The target is a hemolysin-type calcium-binding repeat-containing protein from Sphingobium.

Target sequence: MAVIKGTPGNGNTADDLTGTDASDQIAGGDGNDRIRGGLGDDFISGGAGDDGITGNQGDDLLFGGDGNDDLNGGADYDTAQYRGALSDYTIYLNDRGEVIIIDSVGGRDGRDTLKNIEALKFWENGAYKTYAIADILP

Starting minibinder sequence: DEDEKAAIKIRRAMFMMLESGMAEKLPNGKKAAAALKKFLDDNPKATAKEYRDFFKKAFGLDFDKVFGLD

Computed backbone of the complex, before any changes:
Amino acid sequence: MAVIKGTPGNGNTADDLTGTDASDQIAGGDGNDRIRGGLGDDFISGGAGDDGITGNQGDDLLFGGDGNDDLNGGADYDTAQYRGALSDYTIYLNDRGEVIIIDSVGGRDGRDTLKNIEALKFWENGAYKTYAIADILP
Amino acid sequence: DEDEKAAIKIRRAMFMMLESGMAEKLPNGKKAAAALKKFLDDNPKATAKEYRDFFKKAFGLDFDKVFGLD
């Protein structure tokens, strides 16, 4: 297990981070980052900024953070984590079949584009609650 | 082994709670979140029980209930 952190930023320091073949913890920090989990079940935080996250293989947990993020779970079973309750978000498929999730709370999770993600994890009533995307989308 | 796999899952769940800022919204939030971050940094090989016990000590909450694992 590797712990990988982006450059400690004095602002918008963009990083390009790649995990190992093991299950990793990766944090991009500030800036518009590009993050690849690699093999293994990875835990990836984009942080602040508009980030691009790819989990690749394994059951990955992806947190976009602030800003408008592109999250690609990759293969296997992947979850995107959000800070609010399901009811705080507008969720739909765009014309390309990508899942769009929009936080109604300003300055929080923003507008993310999701690909190859099977579940969403929300914070409801003091605890996390996970929903399969198949159960949410029409 | 199964204990090691459980410890890794718990450690990572705690990492994501810290990264998302949600740990600060729990009881004793800022102090407990700082203590949790220090504990994770100082104890990369802690057992699942040690992580659960620390979470309860720091936040006064059952880890499995907060993370929806019960």

All structures and effects on binding described here are computed predictions, not laboratory measurements.

Trial 1 is M16V, and my guess from the prediction is that it weakens binding. M16, on the binder's first helix, rests against target F43, I44, L61 and F63, a hydrophobic patch on the strands. With valine, the binder cannot be placed reliably. A short, branched side chain probably cannot cover the surface that flexible methionine reaches.

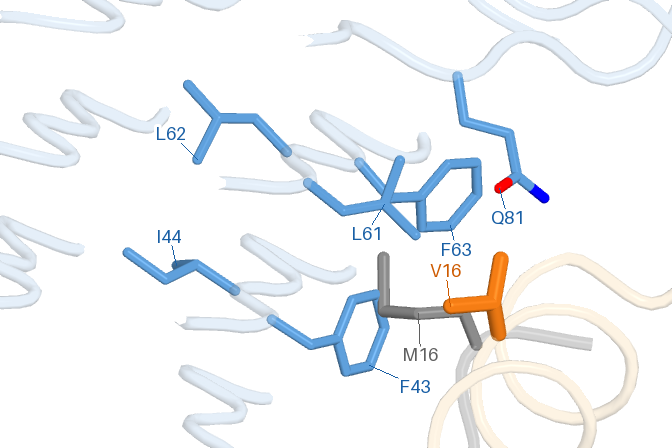
M16V, with the old side chain in gray, the new one in orange, and target residues including F43, I44, L61 and F63 in blue. Throughout, dashed lines are the polar contacts of just the one model drawn; the text counts only contacts that most of the models share.

In trial 2, the binder with R11Y is expected to bind about as avidly as the best design so far. R11, also on helix 1, has no consistent partner, while tyrosine leans on target M1. Touching the very end of the target chain seems to be worth little, and R11 stays.

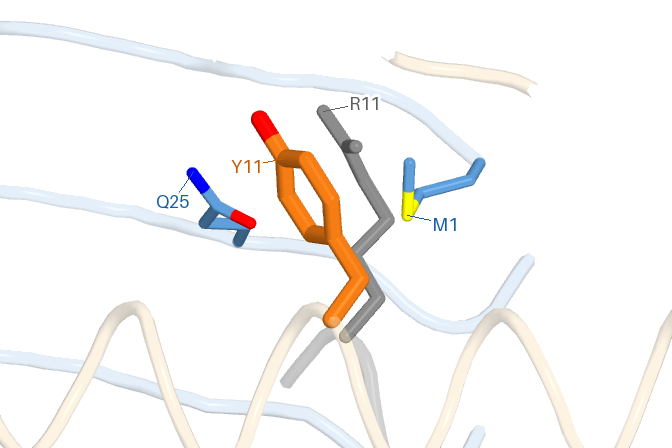
R11Y beside target M1 and Q25.

Trial 3, F15L, is predicted to be an affinity-reducing replacement. The ring of F15 on helix 1 lies against target Q25, whereas the leucine variant has no dependable binding geometry. Leucine is still hydrophobic, so I suspect the loss is the broad, flat face of the ring.

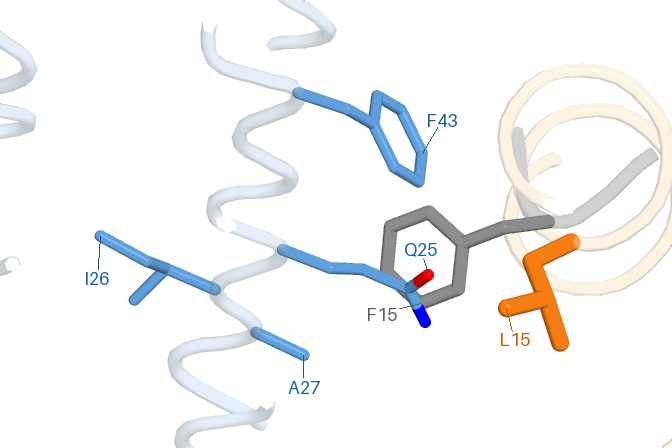
F15L with target Q25, I26, A27 and F43.

Introducing R12K in trial 4 leaves predicted binding essentially intact. From helix 1, arginine touches target M1, S23 and F43 and hydrogen bonds to the backbone of S23 and D41. Lysine loses the D41 bond but keeps the rest, adding contact with target Q25 and a further bond to S23. It looks like an even trade between long, positive side chains, and it is not kept.

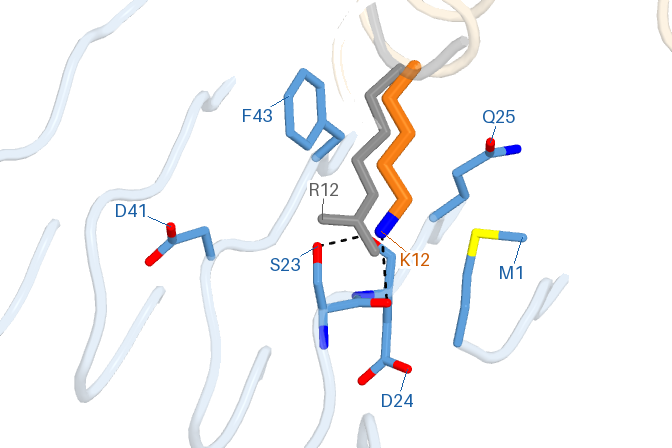
R12K among target M1, S23, Q25, D41 and F43.

The S20Q variant in trial 5 probably binds about equally well, going by the prediction. S20, late in helix 1, sits against target F63 and R83. Glutamine keeps both, reaches target Q81 and hydrogen bonds to Q81 and Y128, while binder E19 picks up target F63. The new bonds may only repay the cost of taking a flexible polar group out of water. Serine stays.

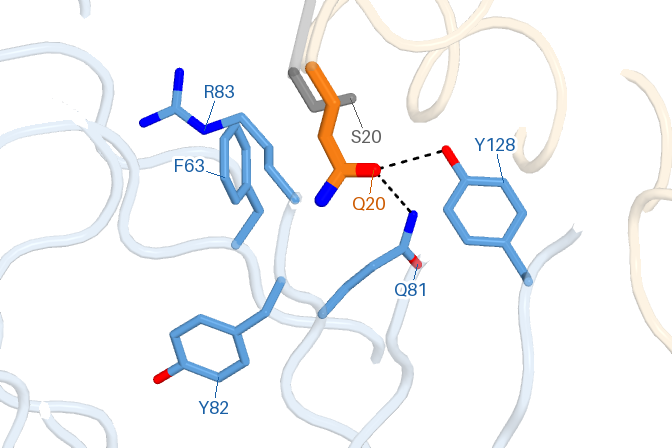
S20Q near target F63, Q81, R83 and Y128.

Trial 6, A13I versus the best design so far: weaker, as modelled. A13 on helix 1 only grazes target F43, and isoleucine leaves the binder's placement uncertain. There may be too little room here for a side chain that large.

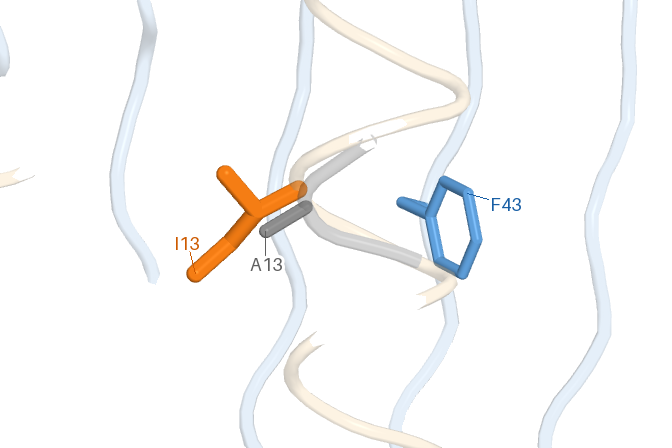
A13I next to target F43.

For trial 7, my reading of the prediction is that F15W strengthens binding. Phenylalanine contacts only target Q25, but tryptophan spreads over Q25, A27 and F43. Its larger ring system plausibly covers more of the flat strand surface, which also fits the loss with leucine. F15W is carried forward.

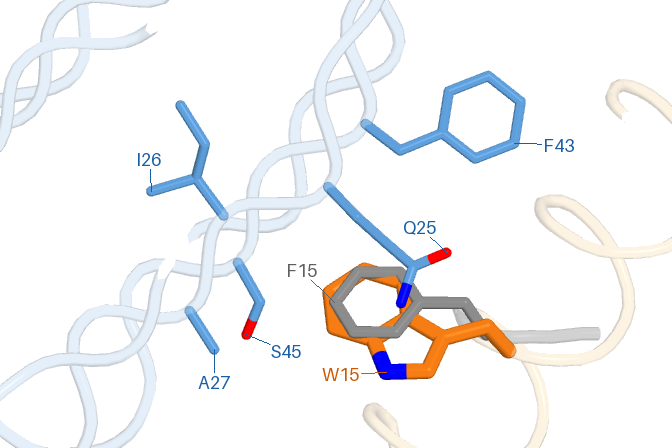
F15W with target Q25, A27, F43 and S45.

With E19Y, trial 8, the binder is expected to bind less avidly than the best design so far. E19 on helix 1 touches target S45 and hydrogen bonds to it. Tyrosine lies against target A27, F43 and S45 without that bond. Its neighbors shift too: binder R11, M16 and S20 gain target M1, Q81 and R83 respectively, while binder R12 loses M1 and W15 loses A27. The added packing apparently fails to make up for the missing bond and the disturbed tryptophan.

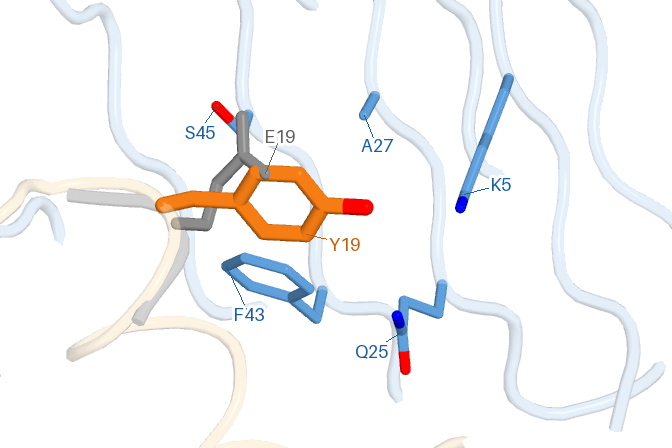
E19Y near target A27, F43 and S45.

In trial 9, M16Y is computed to reduce affinity sharply. Methionine nestles against target F43, L61 and F63, and the tyrosine variant yields no trustworthy complex. Taken with valine, this suggests that the patch needs a particular fit, which a bendable nonpolar chain supplies better than either a short branch or a rigid ring.

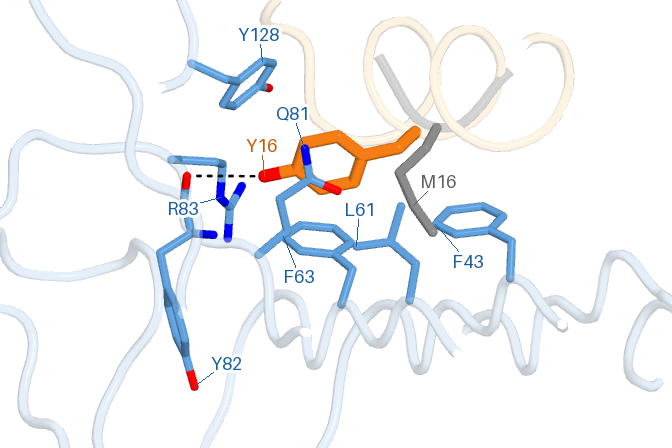
M16Y among target F43, L61, F63 and Q81.

Introducing M22D in trial 10 is predicted to raise binding. M22, in the loop after helix 1, contacts target R83 and W123. Aspartate sits against W123 and Y128 and hydrogen bonds to Y128. Binder K25 also joins in, bonding to the backbone of target R83 and lying against W123. The gain may come from the new aspartate bond, a better-seated loop, or both. The best design so far is now F15W/M22D.

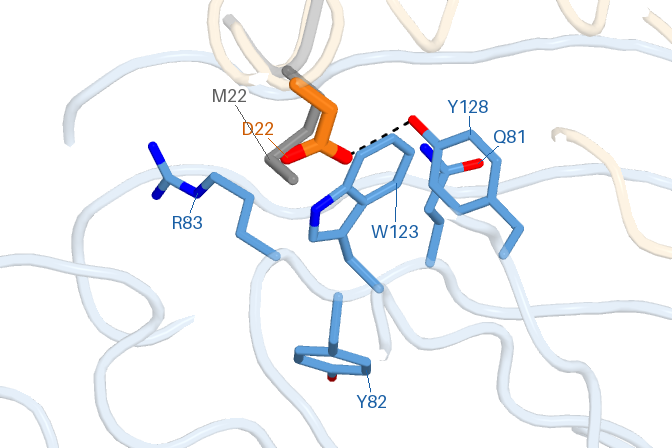
M22D with target R83, W123 and Y128.

The S20L variant of trial 11 is modelled as binding worse. Leucine retains serine's contacts with target F63 and R83 and adds Q81, and binder M17 gains target W123, so the contacts alone do not explain the drop. Glutamine reaches the same residues without penalty, so perhaps leucine covers polar groups without offering them a hydrogen bond.

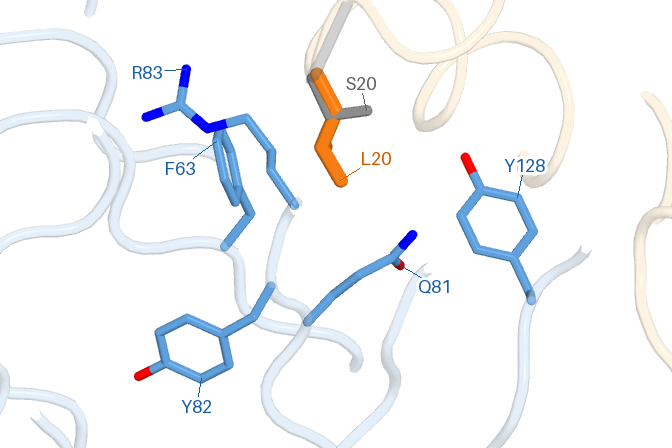
S20L near target F63, Q81 and R83.

Trial 12, R12N versus the best design so far: stronger, by prediction. In this background, arginine touches target F43 and bonds to the backbone of target D59. Asparagine keeps F43 while packing against target Q25 and hydrogen bonding to it. A compact amide may make its bond with less loss of freedom than arginine or lysine. The replacement is kept, giving R12N/F15W/M22D.

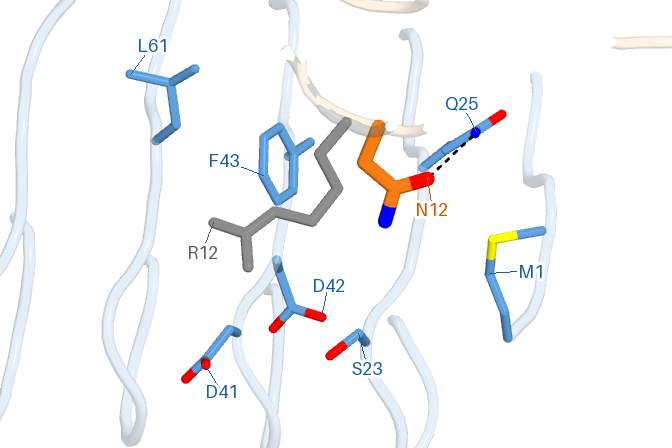
R12N among target S23, Q25, D41 and F43.

Trial 13 is K25W, which I expect to weaken binding a great deal. The loop lysine bonds to the backbone of target R83 and lies along W123. Tryptophan keeps only the W123 contact, although binder N12 gains a bond to target S23. The lysine's backbone bond seems to be an anchor that aromatic bulk cannot replace.

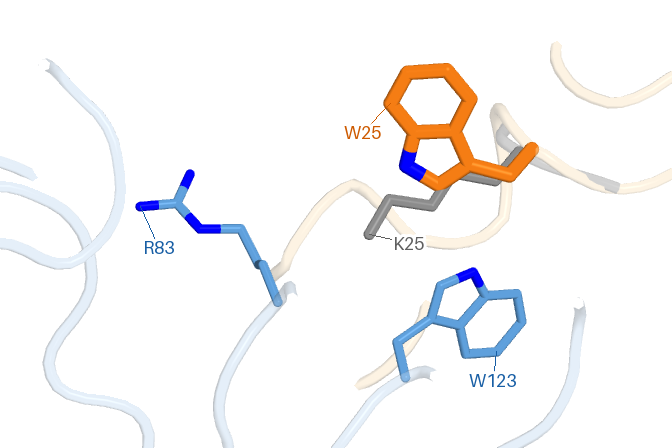
K25W beside target R83 and W123.

In trial 14, the binder with S20Y is predicted to bind far less avidly than the best design so far. Serine here touches just target F63, and with tyrosine no convincing bound arrangement emerges. A large, stiff ring probably crowds a spot where the helix passes close to the target, whereas glutamine can bend to fit.

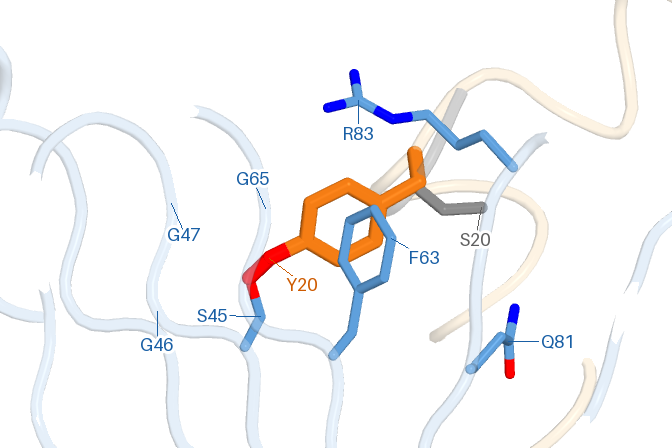
S20Y with target S45, F63, Q81 and R83.

K9T, in trial 15, comes out of the computation as affinity-neutral. K9 on helix 1 merely brushes target D41 and F43, and threonine brushes only F43. Neither length nor charge appears to count for much at this edge of the interface. K9 stays.

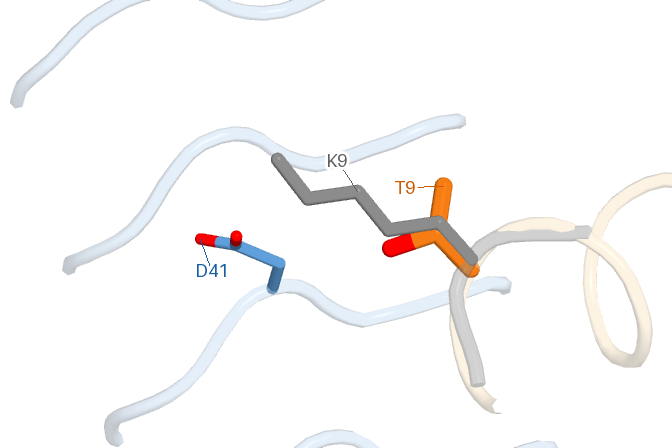
K9T next to target D41.

Introducing A13V in trial 16 is expected to leave binding about where it is. Valine turns alanine's glancing contact with target F43 into proper packing, and binder N12 gains a bond to target S23, with no evident benefit. Valine may be near the size limit here, though isoleucine's loss comes from a different background. Alanine is retained.

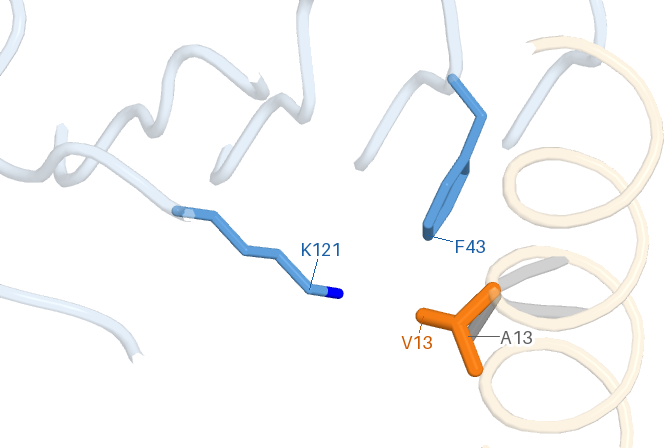
A13V near target F43 and K121.

Trial 17 is the reversion W15F, and this variant is predicted to bind worse. Phenylalanine still touches target Q25 and F43 but no longer reaches A27. Binder K37, on helix 2, also ends up near target K5, a like charge. This supports the idea that tryptophan's extra coverage matters, even with the other replacements present.

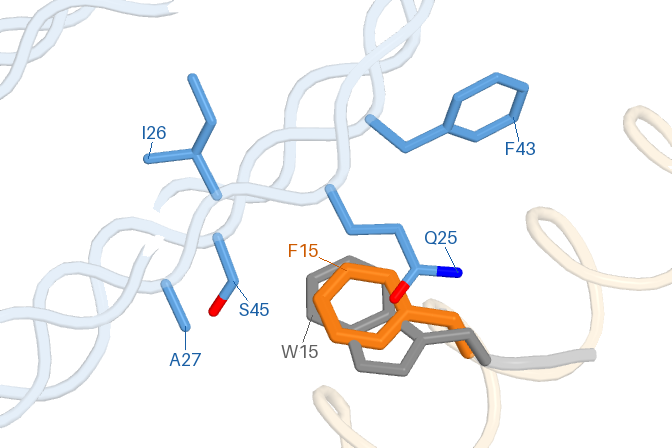
W15F with target Q25, A27 and F43.

Trial 18, E19L versus the best design so far: weaker in the model. Leucine still touches target S45 but cannot accept a hydrogen bond from its hydroxyl as glutamate can. Tyrosine loses the same bond, making it the likeliest common cause.

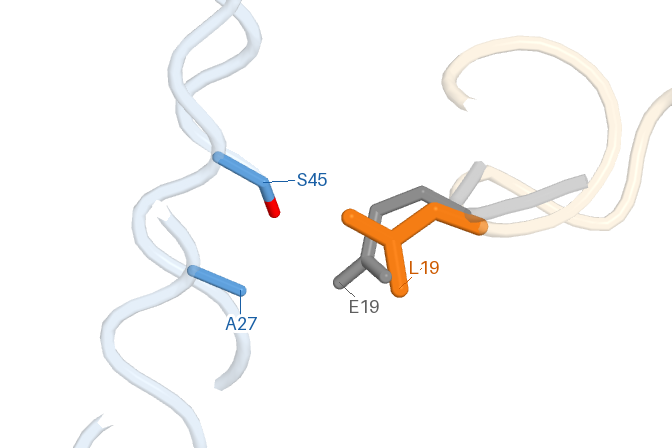
E19L beside target A27 and S45.

For K65L in trial 19, my prediction-based guess is weaker binding. Position 65 is on the binder's fourth helix, and both lysine and leucine only skim target A127. The contacts offer no explanation for this result, and K65 stays.

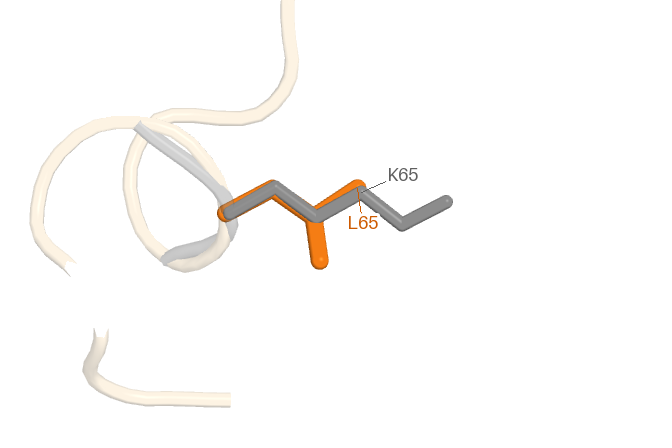
K65L, with no target residue close enough to be drawn.

The best design overall is R12N/F15W/M22D. It is predicted to bind far better than the start, and its interface is modelled with confidence.

Final sequence: DEDEKAAIKIRNAMWMMLESGDAEKLPNGKKAAAALKKFLDDNPKATAKEYRDFFKKAFGLDFDKVFGLD

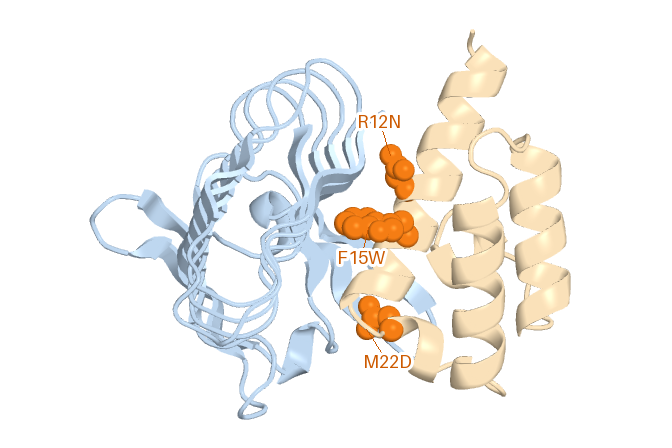
The whole final complex, with the target in pale blue, the binder in pale orange and the side chains that differ from the start as orange spheres.

For this target, the predictions favor a helix laid across the strands, with a broad aromatic at binder position 15 and a flexible hydrophobe at 16. Tryptophan covers target Q25, A27 and F43, and methionine fits against F43, I44, L61 and F63. On either side they favor polar side chains that hydrogen bond: a short amide at 12 for target Q25, and glutamate at 19 for target S45.

Around target W123 and Y128, the favored binder loop has aspartate at 22 bonding to Y128 and lysine at 25 bonding to the backbone of target R83. Binder M17, L26, V66 and F67 supply hydrophobic packing in this region, and V66 pairs its backbone with that of Y128, though no trial tests those positions.

The predictions argue against leucine at binder position 15, valine or tyrosine at 16, and giving up the hydrogen bonds at 19 or 25 for bulk. They favor keeping 13 small, 20 small or flexible and polar, and 65 as lysine, while the replacements tried at 9 and 11 make little difference. Extra contact alone is a poor guide, since several variants touch more of the target with no better predicted binding.